A surface of helices and loops poses a mixed chemical problem: a binder has to cover nonpolar side chains without stranding the charges and backbone groups beside them. The site studied here lay on a glycosyl transferase family 3 N-terminal domain-containing protein from candidate division NC10, and the binder was an antibody Fv.

Target sequence: MEENGIVELTRDEIVEMIERGAKHRLNMSARQLVEAYRSGRLENPGAVADLLAFASLLLESDPLFVPA

Starting Fv: VH: QVQLQQSGPELVKPGASVKISCKASGYTVTDYFLSWVKQRPGEGPEWIGRIHLGYGVKSSTGKFKDKATLTADKSSNTAYIHLSSLTSEDSAVYFCARLDGDLAFDYWGQGTTLTVSS VL: DIQMTQSPASLSASVGEAVTITCRLSENTNGFVAWYQQKQGKSPQLLVYRASDLEEGVPSRFSGSGSGTQFSLKINSLQPEDFGTYYCQHWSLFSITFGGGTKLEIK

In silico complex, binder last:
Amino acid sequence: MEENGIVELTRDEIVEMIERGAKHRLNMSARQLVEAYRSGRLENPGAVADLLAFASLLLESDPLFVPA
Amino acid sequence: QVQLQQSGPELVKPGASVKISCKASGYTVTDYFLSWVKQRPGEGPEWIGRIHLGYGVKSSTGKFKDKATLTADKSSNTAYIHLSSLTSEDSAVYFCARLDGDLAFDYWGQGTTLTVSS
Amino acid sequence: DIQMTQSPASLSASVGEAVTITCRLSENTNGFVAWYQQKQGKSPQLLVYRASDLEEGVPSRFSGSGSGTQFSLKINSLQPEDFGTYYCQHWSLFSITFGGGTKLEIK
């Protein structure tokens, strides 16, 4: 039985979603958001918890998580 | 009200496969991740993986990548976990759970007991 | 993988007493911690999220605290309905882990 009908997102589409949300809510890029979260500098991580959940779908080796 | 209704208990032989369903209602299903969690008797829960019904993205732990396949049917608001090559180690209660915006599981299905017995 | 060590594994206390259950992470992830109550034969129910925020409808005798690598759930003035098993759970970007549980028996 075919249970699929869900369109999978690419890495770039996931990052674009994070970029838009972080810019709108915090005036940050996706990279800035991830850096602030990982360094403990986000004051209210609950406000972007959905964006963090999307980021968790990326590979740990993704450029988003590796310092430039 | 938010409701996650799972399929009934399963009794299967080693080597078989099983598909467990989780039908979601009472909220905008396409806005949330659903996770699957395994719990053996007397043990703590163990997270298997998740699927987002709106975008179709999914992930699971390496431990379960060859054991469990997560799928969904958006038209029926139903998520599935397919467990293959079953052994007695797969005997457990399997839960679906909704991940909320605070990264906690706020609603859980009632659980589906899987018994793998020779 | 992040390990989450929960203690004690079992606990017996009288109605009206206070108890504290502790979870320790193997490293600080700046992630999210939640606490659940599970009655025998039932699914877990969320009590606390983000370490210290009480879920809607949960009695105020429950409270969560902690940061970094150590987190606690306190239950003040235990009631008969509080018996069951309690679990902590941690979420980070690359890890979702539950504690091993604390079985609370009301004496």

Every structure was computed, and each effect reflects how a predicted interface was rated, with nothing measured. Numbering runs sequentially along each chain, following no antibody scheme. Binder residues are labelled heavy-chain or light-chain, and unlabelled residues belong to the target.

The first mutant combined light-chain G31L and F94I, and the model suggested lower affinity than for the starting design. The glycine in CDR-L1 had grazed Y37, and the phenylalanine in CDR-L3 had rested against E60 and F65. The mutant could not be placed reliably on the target, so contacts offered no explanation.

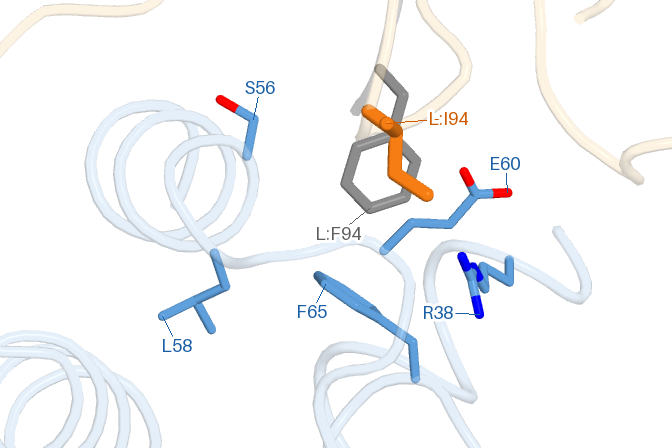
Light-chain F94I near E60 and F65, with the old side chain gray, the new one orange and target residues blue, as in all close-ups. These views use one predicted model apiece and draw its polar contacts as dashes; the description keeps to bonds found in a majority of the models.

Heavy-chain G101S with light-chain F94H, compared with the starting design, produced tighter predicted binding. The histidine kept the contacts with E60 and F65 and added a hydrogen bond to the L58 backbone, which a phenyl ring cannot make. The serine in CDR-H3 only brushed G46 and A49. The new bond was a plausible cause, though neither substitution was tested alone. Both were carried forward.

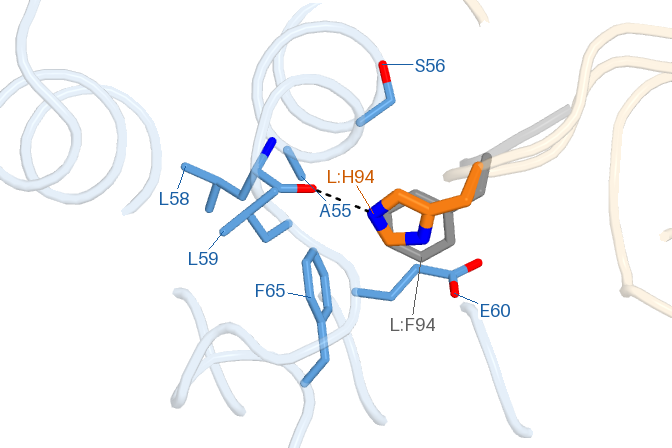
Light-chain F94H beside L58, E60 and F65.

Light-chain G31W with F32H made predicted binding much weaker than in the best design so far. The tryptophan reached Y37, P45 and L52, but the histidine lost the phenylalanine's hold on P45 and L52. Covering that nonpolar patch from the neighbouring position was apparently no substitute.

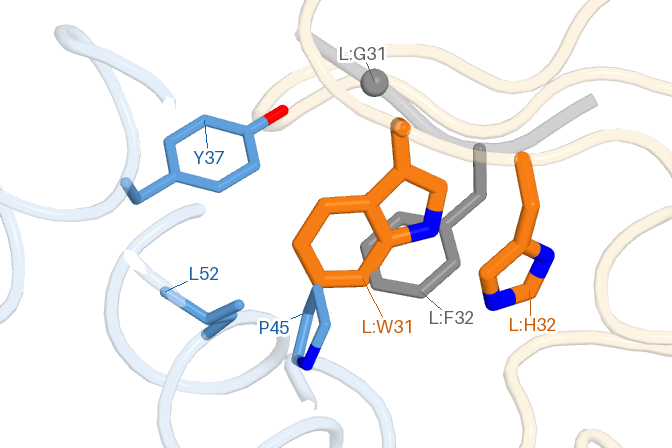
Light-chain G31W and F32H with Y37, P45 and L52.

The model suggested that heavy-chain L53S with G54D lowered affinity. These CDR-H2 positions gave up faint contacts with I6 and V7, and nearby heavy-chain Y55 lost a backbone hydrogen bond to E8. Polar replacements may have unsettled the loop beside this nonpolar stretch.

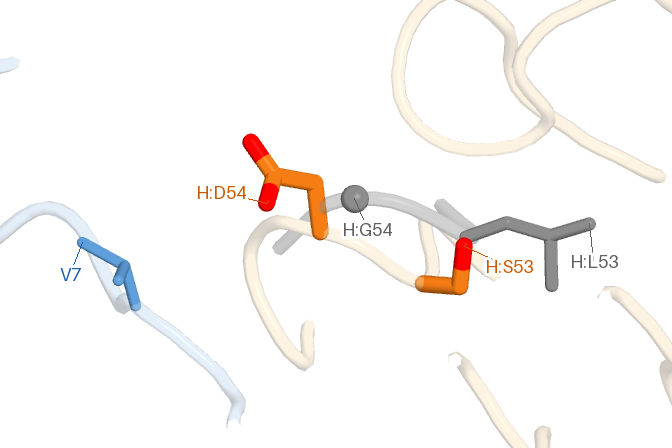
Heavy-chain L53S and G54D near V7, with the old binder laid onto the new pose.

Light-chain N30K with H94R, compared with the best design so far, produced much looser predicted binding. The lysine still met G40 but lost the asparagine's hydrogen bond to the R38 backbone. The arginine stayed against E60 but lost F65 and the bond to L58. Long cationic side chains seemed poor replacements for compact backbone partners.

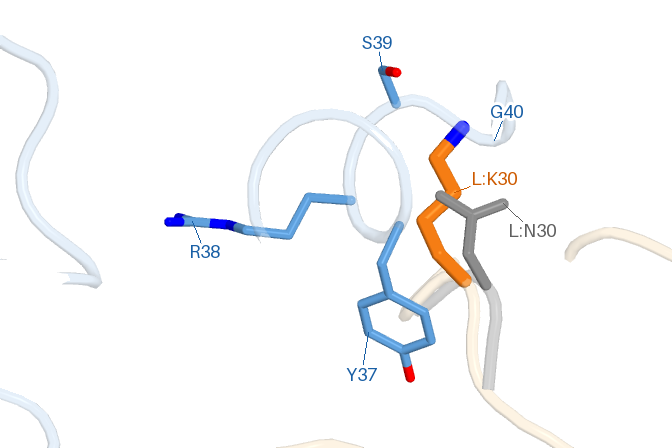
Light-chain N30K beside R38 and G40.

Heavy-chain V57P with light-chain N30D made modelled binding weaker. Proline preserved the valine's contacts with L9 and L57, while aspartate traded G40 and the R38 hydrogen bond for contact with Y37. Aspartate lacks asparagine's side-chain donor, which could explain the loss, although proline might also have strained CDR-H2.

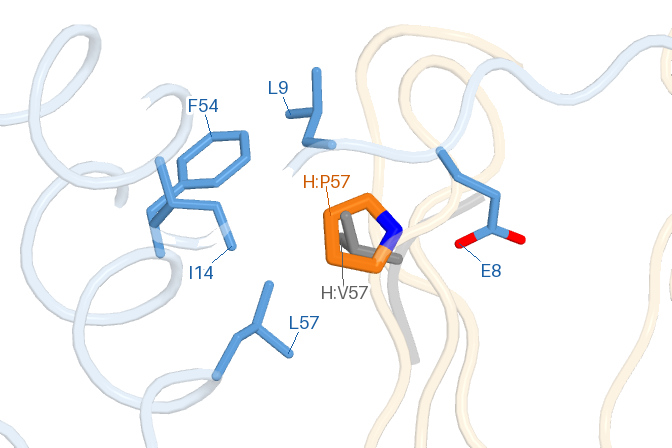
Heavy-chain V57P near E8, L9 and L57.

The model suggested that heavy-chain S59V left affinity lower than before. Valine pressed against L57, which serine had only skimmed, but heavy-chain R50 lost its own contact there. The branched side chain may have crowded its neighbour.

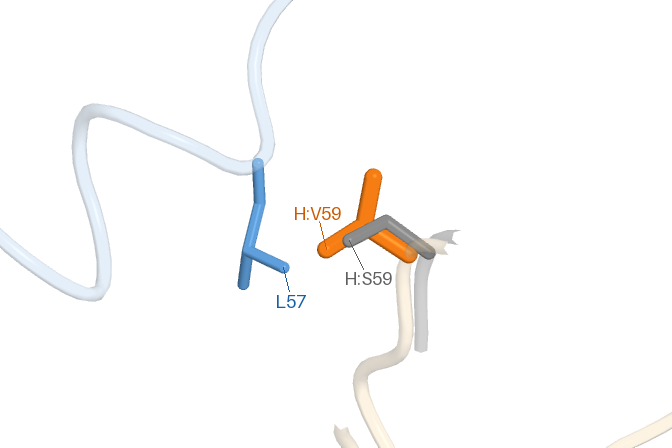
Heavy-chain S59V next to L57.

Heavy-chain R50Y with light-chain F32L produced looser predicted binding than the best design so far. Tyrosine reproduced the arginine's hydrogen bond to S56 and its contact with L57, whereas leucine held P45 but no longer reached L52. Either the missing charge or the smaller nonpolar surface could have been responsible.

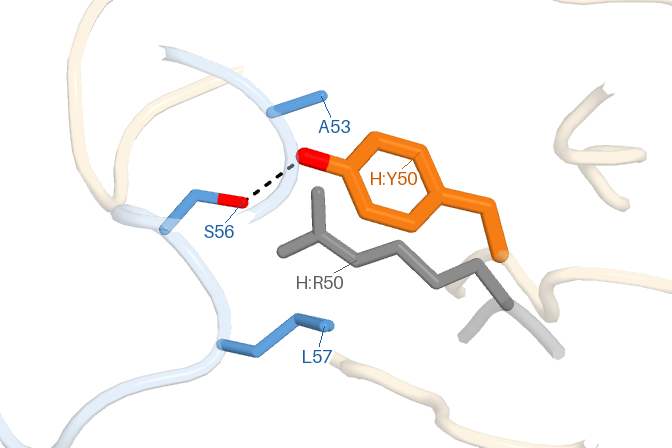
Heavy-chain R50Y with A53, S56 and L57.

Pairing heavy-chain R50F with light-chain F32L made predicted binding weaker. Phenylalanine kept L57 but could not hydrogen-bond to S56, and the leucine lay against Y37 and P45. Since the tyrosine mutant had kept that bond and also fallen short, the bond alone was unlikely to explain both results.

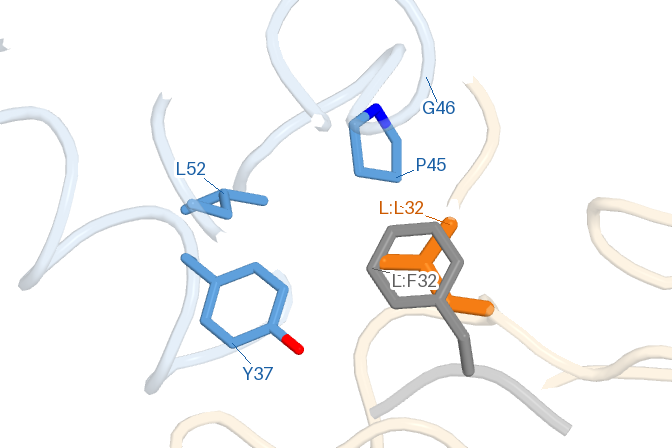
Light-chain F32L among Y37, P45, G46 and L52.

The model suggested that heavy-chain D102S raised affinity. The aspartate had hovered near G46 and A49, and the serine made no lasting contact. Around it, heavy-chain S101 settled against G46, light-chain R50 met P45, and the light-chain L93 backbone hydrogen-bonded to Y37, although light-chain F32 and W91 lost some packing. Removing a charge beside an uncharged patch may have allowed a better fit. This substitution was carried forward.

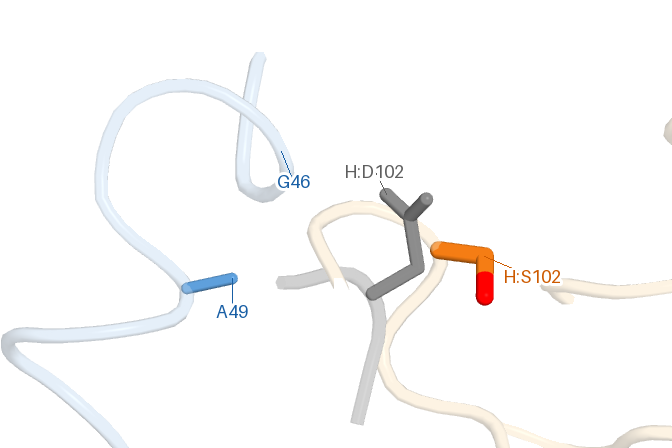
Heavy-chain D102S near G46 and A49.

Light-chain G31S, compared with the new best design so far, produced much looser predicted binding. The slight touch on Y37 vanished, the binder shifted, and light-chain N30 let go of R38 and G40. With leucine and tryptophan also in poorer mutants, this suggested that CDR-L1 needed glycine's backbone freedom or small size.

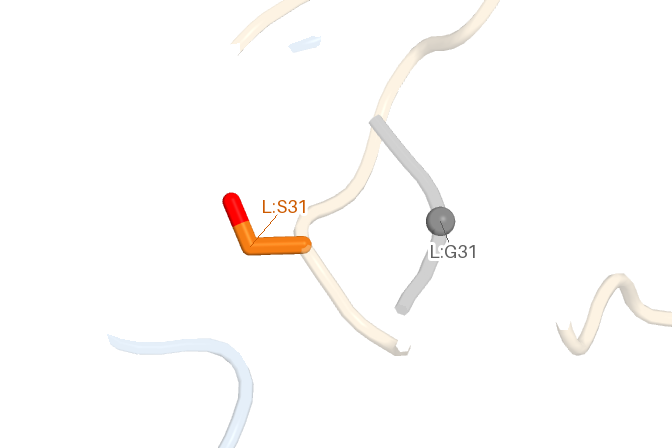
Light-chain G31S, with the old binder laid onto the new pose and no target residue close enough to draw.

Light-chain S92F with L93H made predicted binding far weaker. The serine had been marginal to Y37, but the leucine had nestled among Y37, L52, A55, S56 and F65. No dependable pose emerged, so a poor fit of polar histidine in that largely nonpolar pocket remained a conjecture.

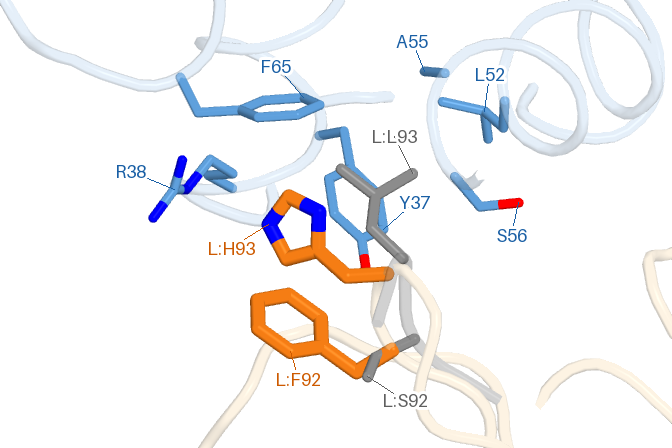
Light-chain S92F and L93H near Y37, L52 and F65, with the mutant laid onto the earlier design's pose.

The model suggested that heavy-chain D100Q with S101Y left affinity far lower. Glutamine lost the aspartate's glancing contact with A49, and tyrosine leaned on D50 where serine had met G46. The light chain's recently gained contacts with P45 and Y37 disappeared too, as though the ring had disturbed the fit.

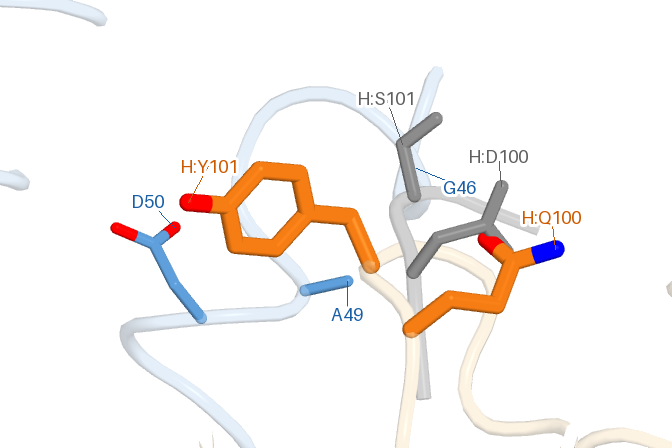
Heavy-chain D100Q and S101Y near G46, A49 and D50.

Heavy-chain K58F with S101R produced much looser modelled binding than the best design so far. Phenylalanine, like lysine, hardly reached L57, and arginine only grazed G46 and A49. The same light-chain contacts were lost, hinting that there was little room opposite G46.

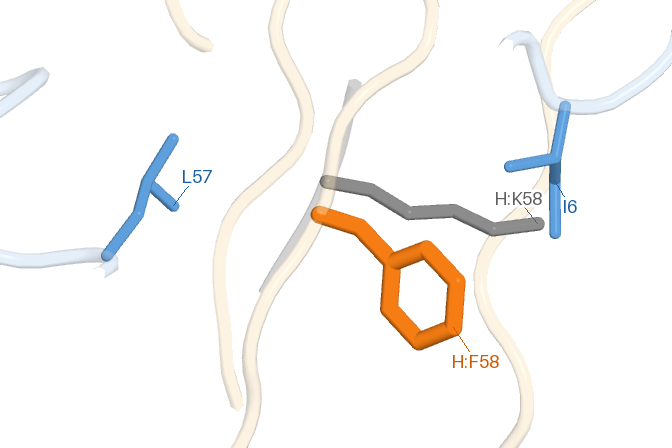
Heavy-chain K58F near I6 and L57.

Heavy-chain H52L with L103F made predicted binding much weaker. The new leucine kept the histidine's contact with F54, and the phenylalanine extended from A49 to P45 and L52. However, heavy-chain Y55 lost L9, and the light chain lost contacts with G40 and P45. The added bulk may have displaced existing packing.

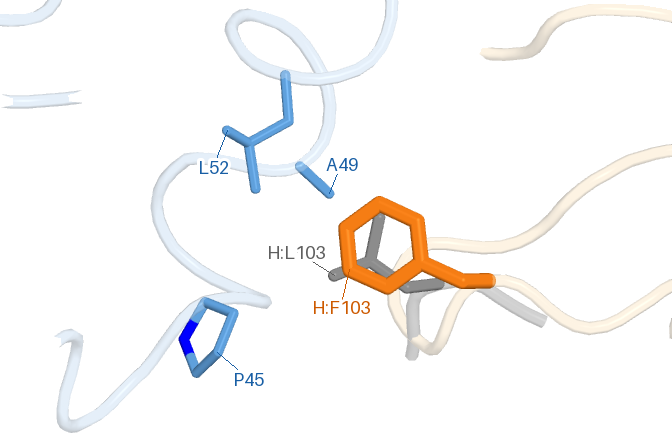
Heavy-chain L103F against P45, A49 and L52.

The model suggested that heavy-chain Y55S lowered affinity sharply. Tyrosine had spanned L9, M17 and F54, whereas serine reached only L9. This lone substitution pointed to the value of a large ring over that hydrophobic cluster.

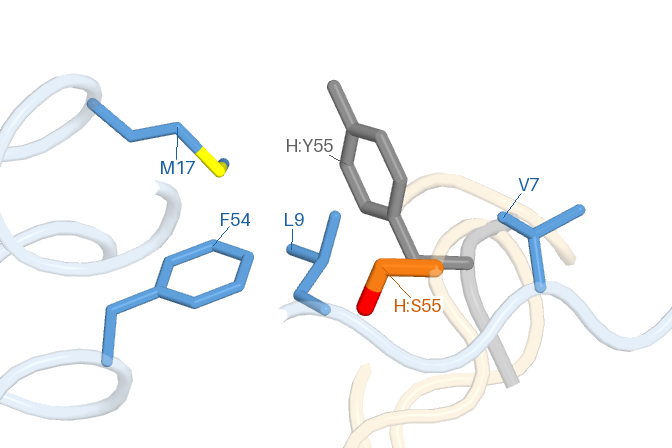
Heavy-chain Y55S with L9, M17 and F54.

Heavy-chain V57G with light-chain W91L, compared with the best design so far, produced far looser predicted binding. Valine's packing against E8, L9 and L57 dwindled to a trace at L57, and tryptophan's against Y37 and L52 to a trace at Y37. Both substitutions removed nonpolar surface, and their shares could not be separated.

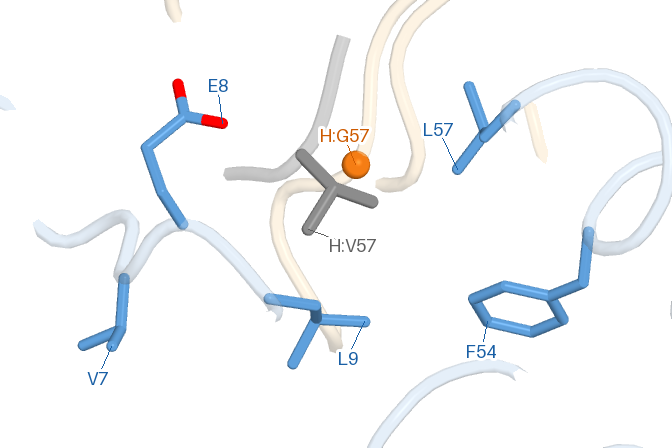
Heavy-chain V57G near E8, L9 and L57.

Heavy-chain S59T made predicted binding much weaker. Threonine, like serine, scarcely met L57, while heavy-chain F33 lost F54 and heavy-chain S101 lost G46. Valine had also hurt here, suggesting that branching was unwelcome, though local contacts did not explain the size of the drop.

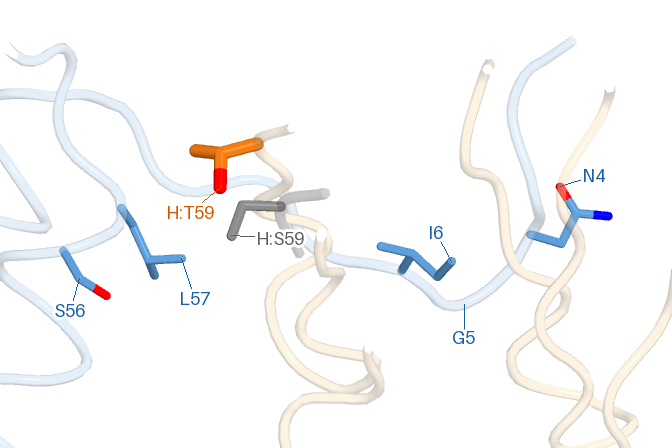
Heavy-chain S59T near S56 and L57.

The best design overall carried heavy-chain G101S and D102S with light-chain F94H. Its predicted binding was far better than the starting design's, with moderate confidence in the modelled interface.

Final Fv: VH: QVQLQQSGPELVKPGASVKISCKASGYTVTDYFLSWVKQRPGEGPEWIGRIHLGYGVKSSTGKFKDKATLTADKSSNTAYIHLSSLTSEDSAVYFCARLDSSLAFDYWGQGTTLTVSS VL: DIQMTQSPASLSASVGEAVTITCRLSENTNGFVAWYQQKQGKSPQLLVYRASDLEEGVPSRFSGSGSGTQFSLKINSLQPEDFGTYYCQHWSLHSITFGGGTKLEIK

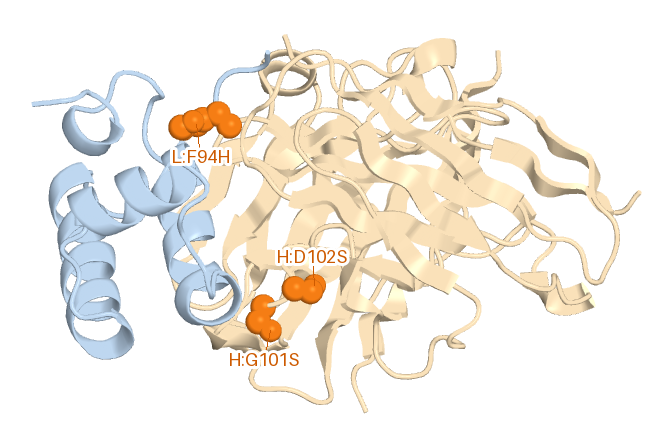
The final complex, with the target pale blue, the binder pale orange and side chains that differ from the start as orange spheres.

The predictions favored broad nonpolar coverage of this target. Heavy-chain Y55 supplied a ring over L9, M17 and F54, supported by heavy-chain F33, H52 and V57 around F54 and L57. Light-chain F32, W91 and L93 provided aromatic and aliphatic surface across Y37, P45 and L52. The favored polar partners were light-chain N30 for the R38 backbone, light-chain H94 for the L58 backbone and heavy-chain R50 for S56, though these were only varied in paired substitutions.

Near G46 and A49, the predictions favored small neutral residues at heavy-chain 101 and 102, with leucine retained at 103. They argued against replacing light-chain G31, branching at heavy-chain 59, shrinking the main hydrophobic side chains, or adding bulk to CDR-H3 merely to touch more of the target.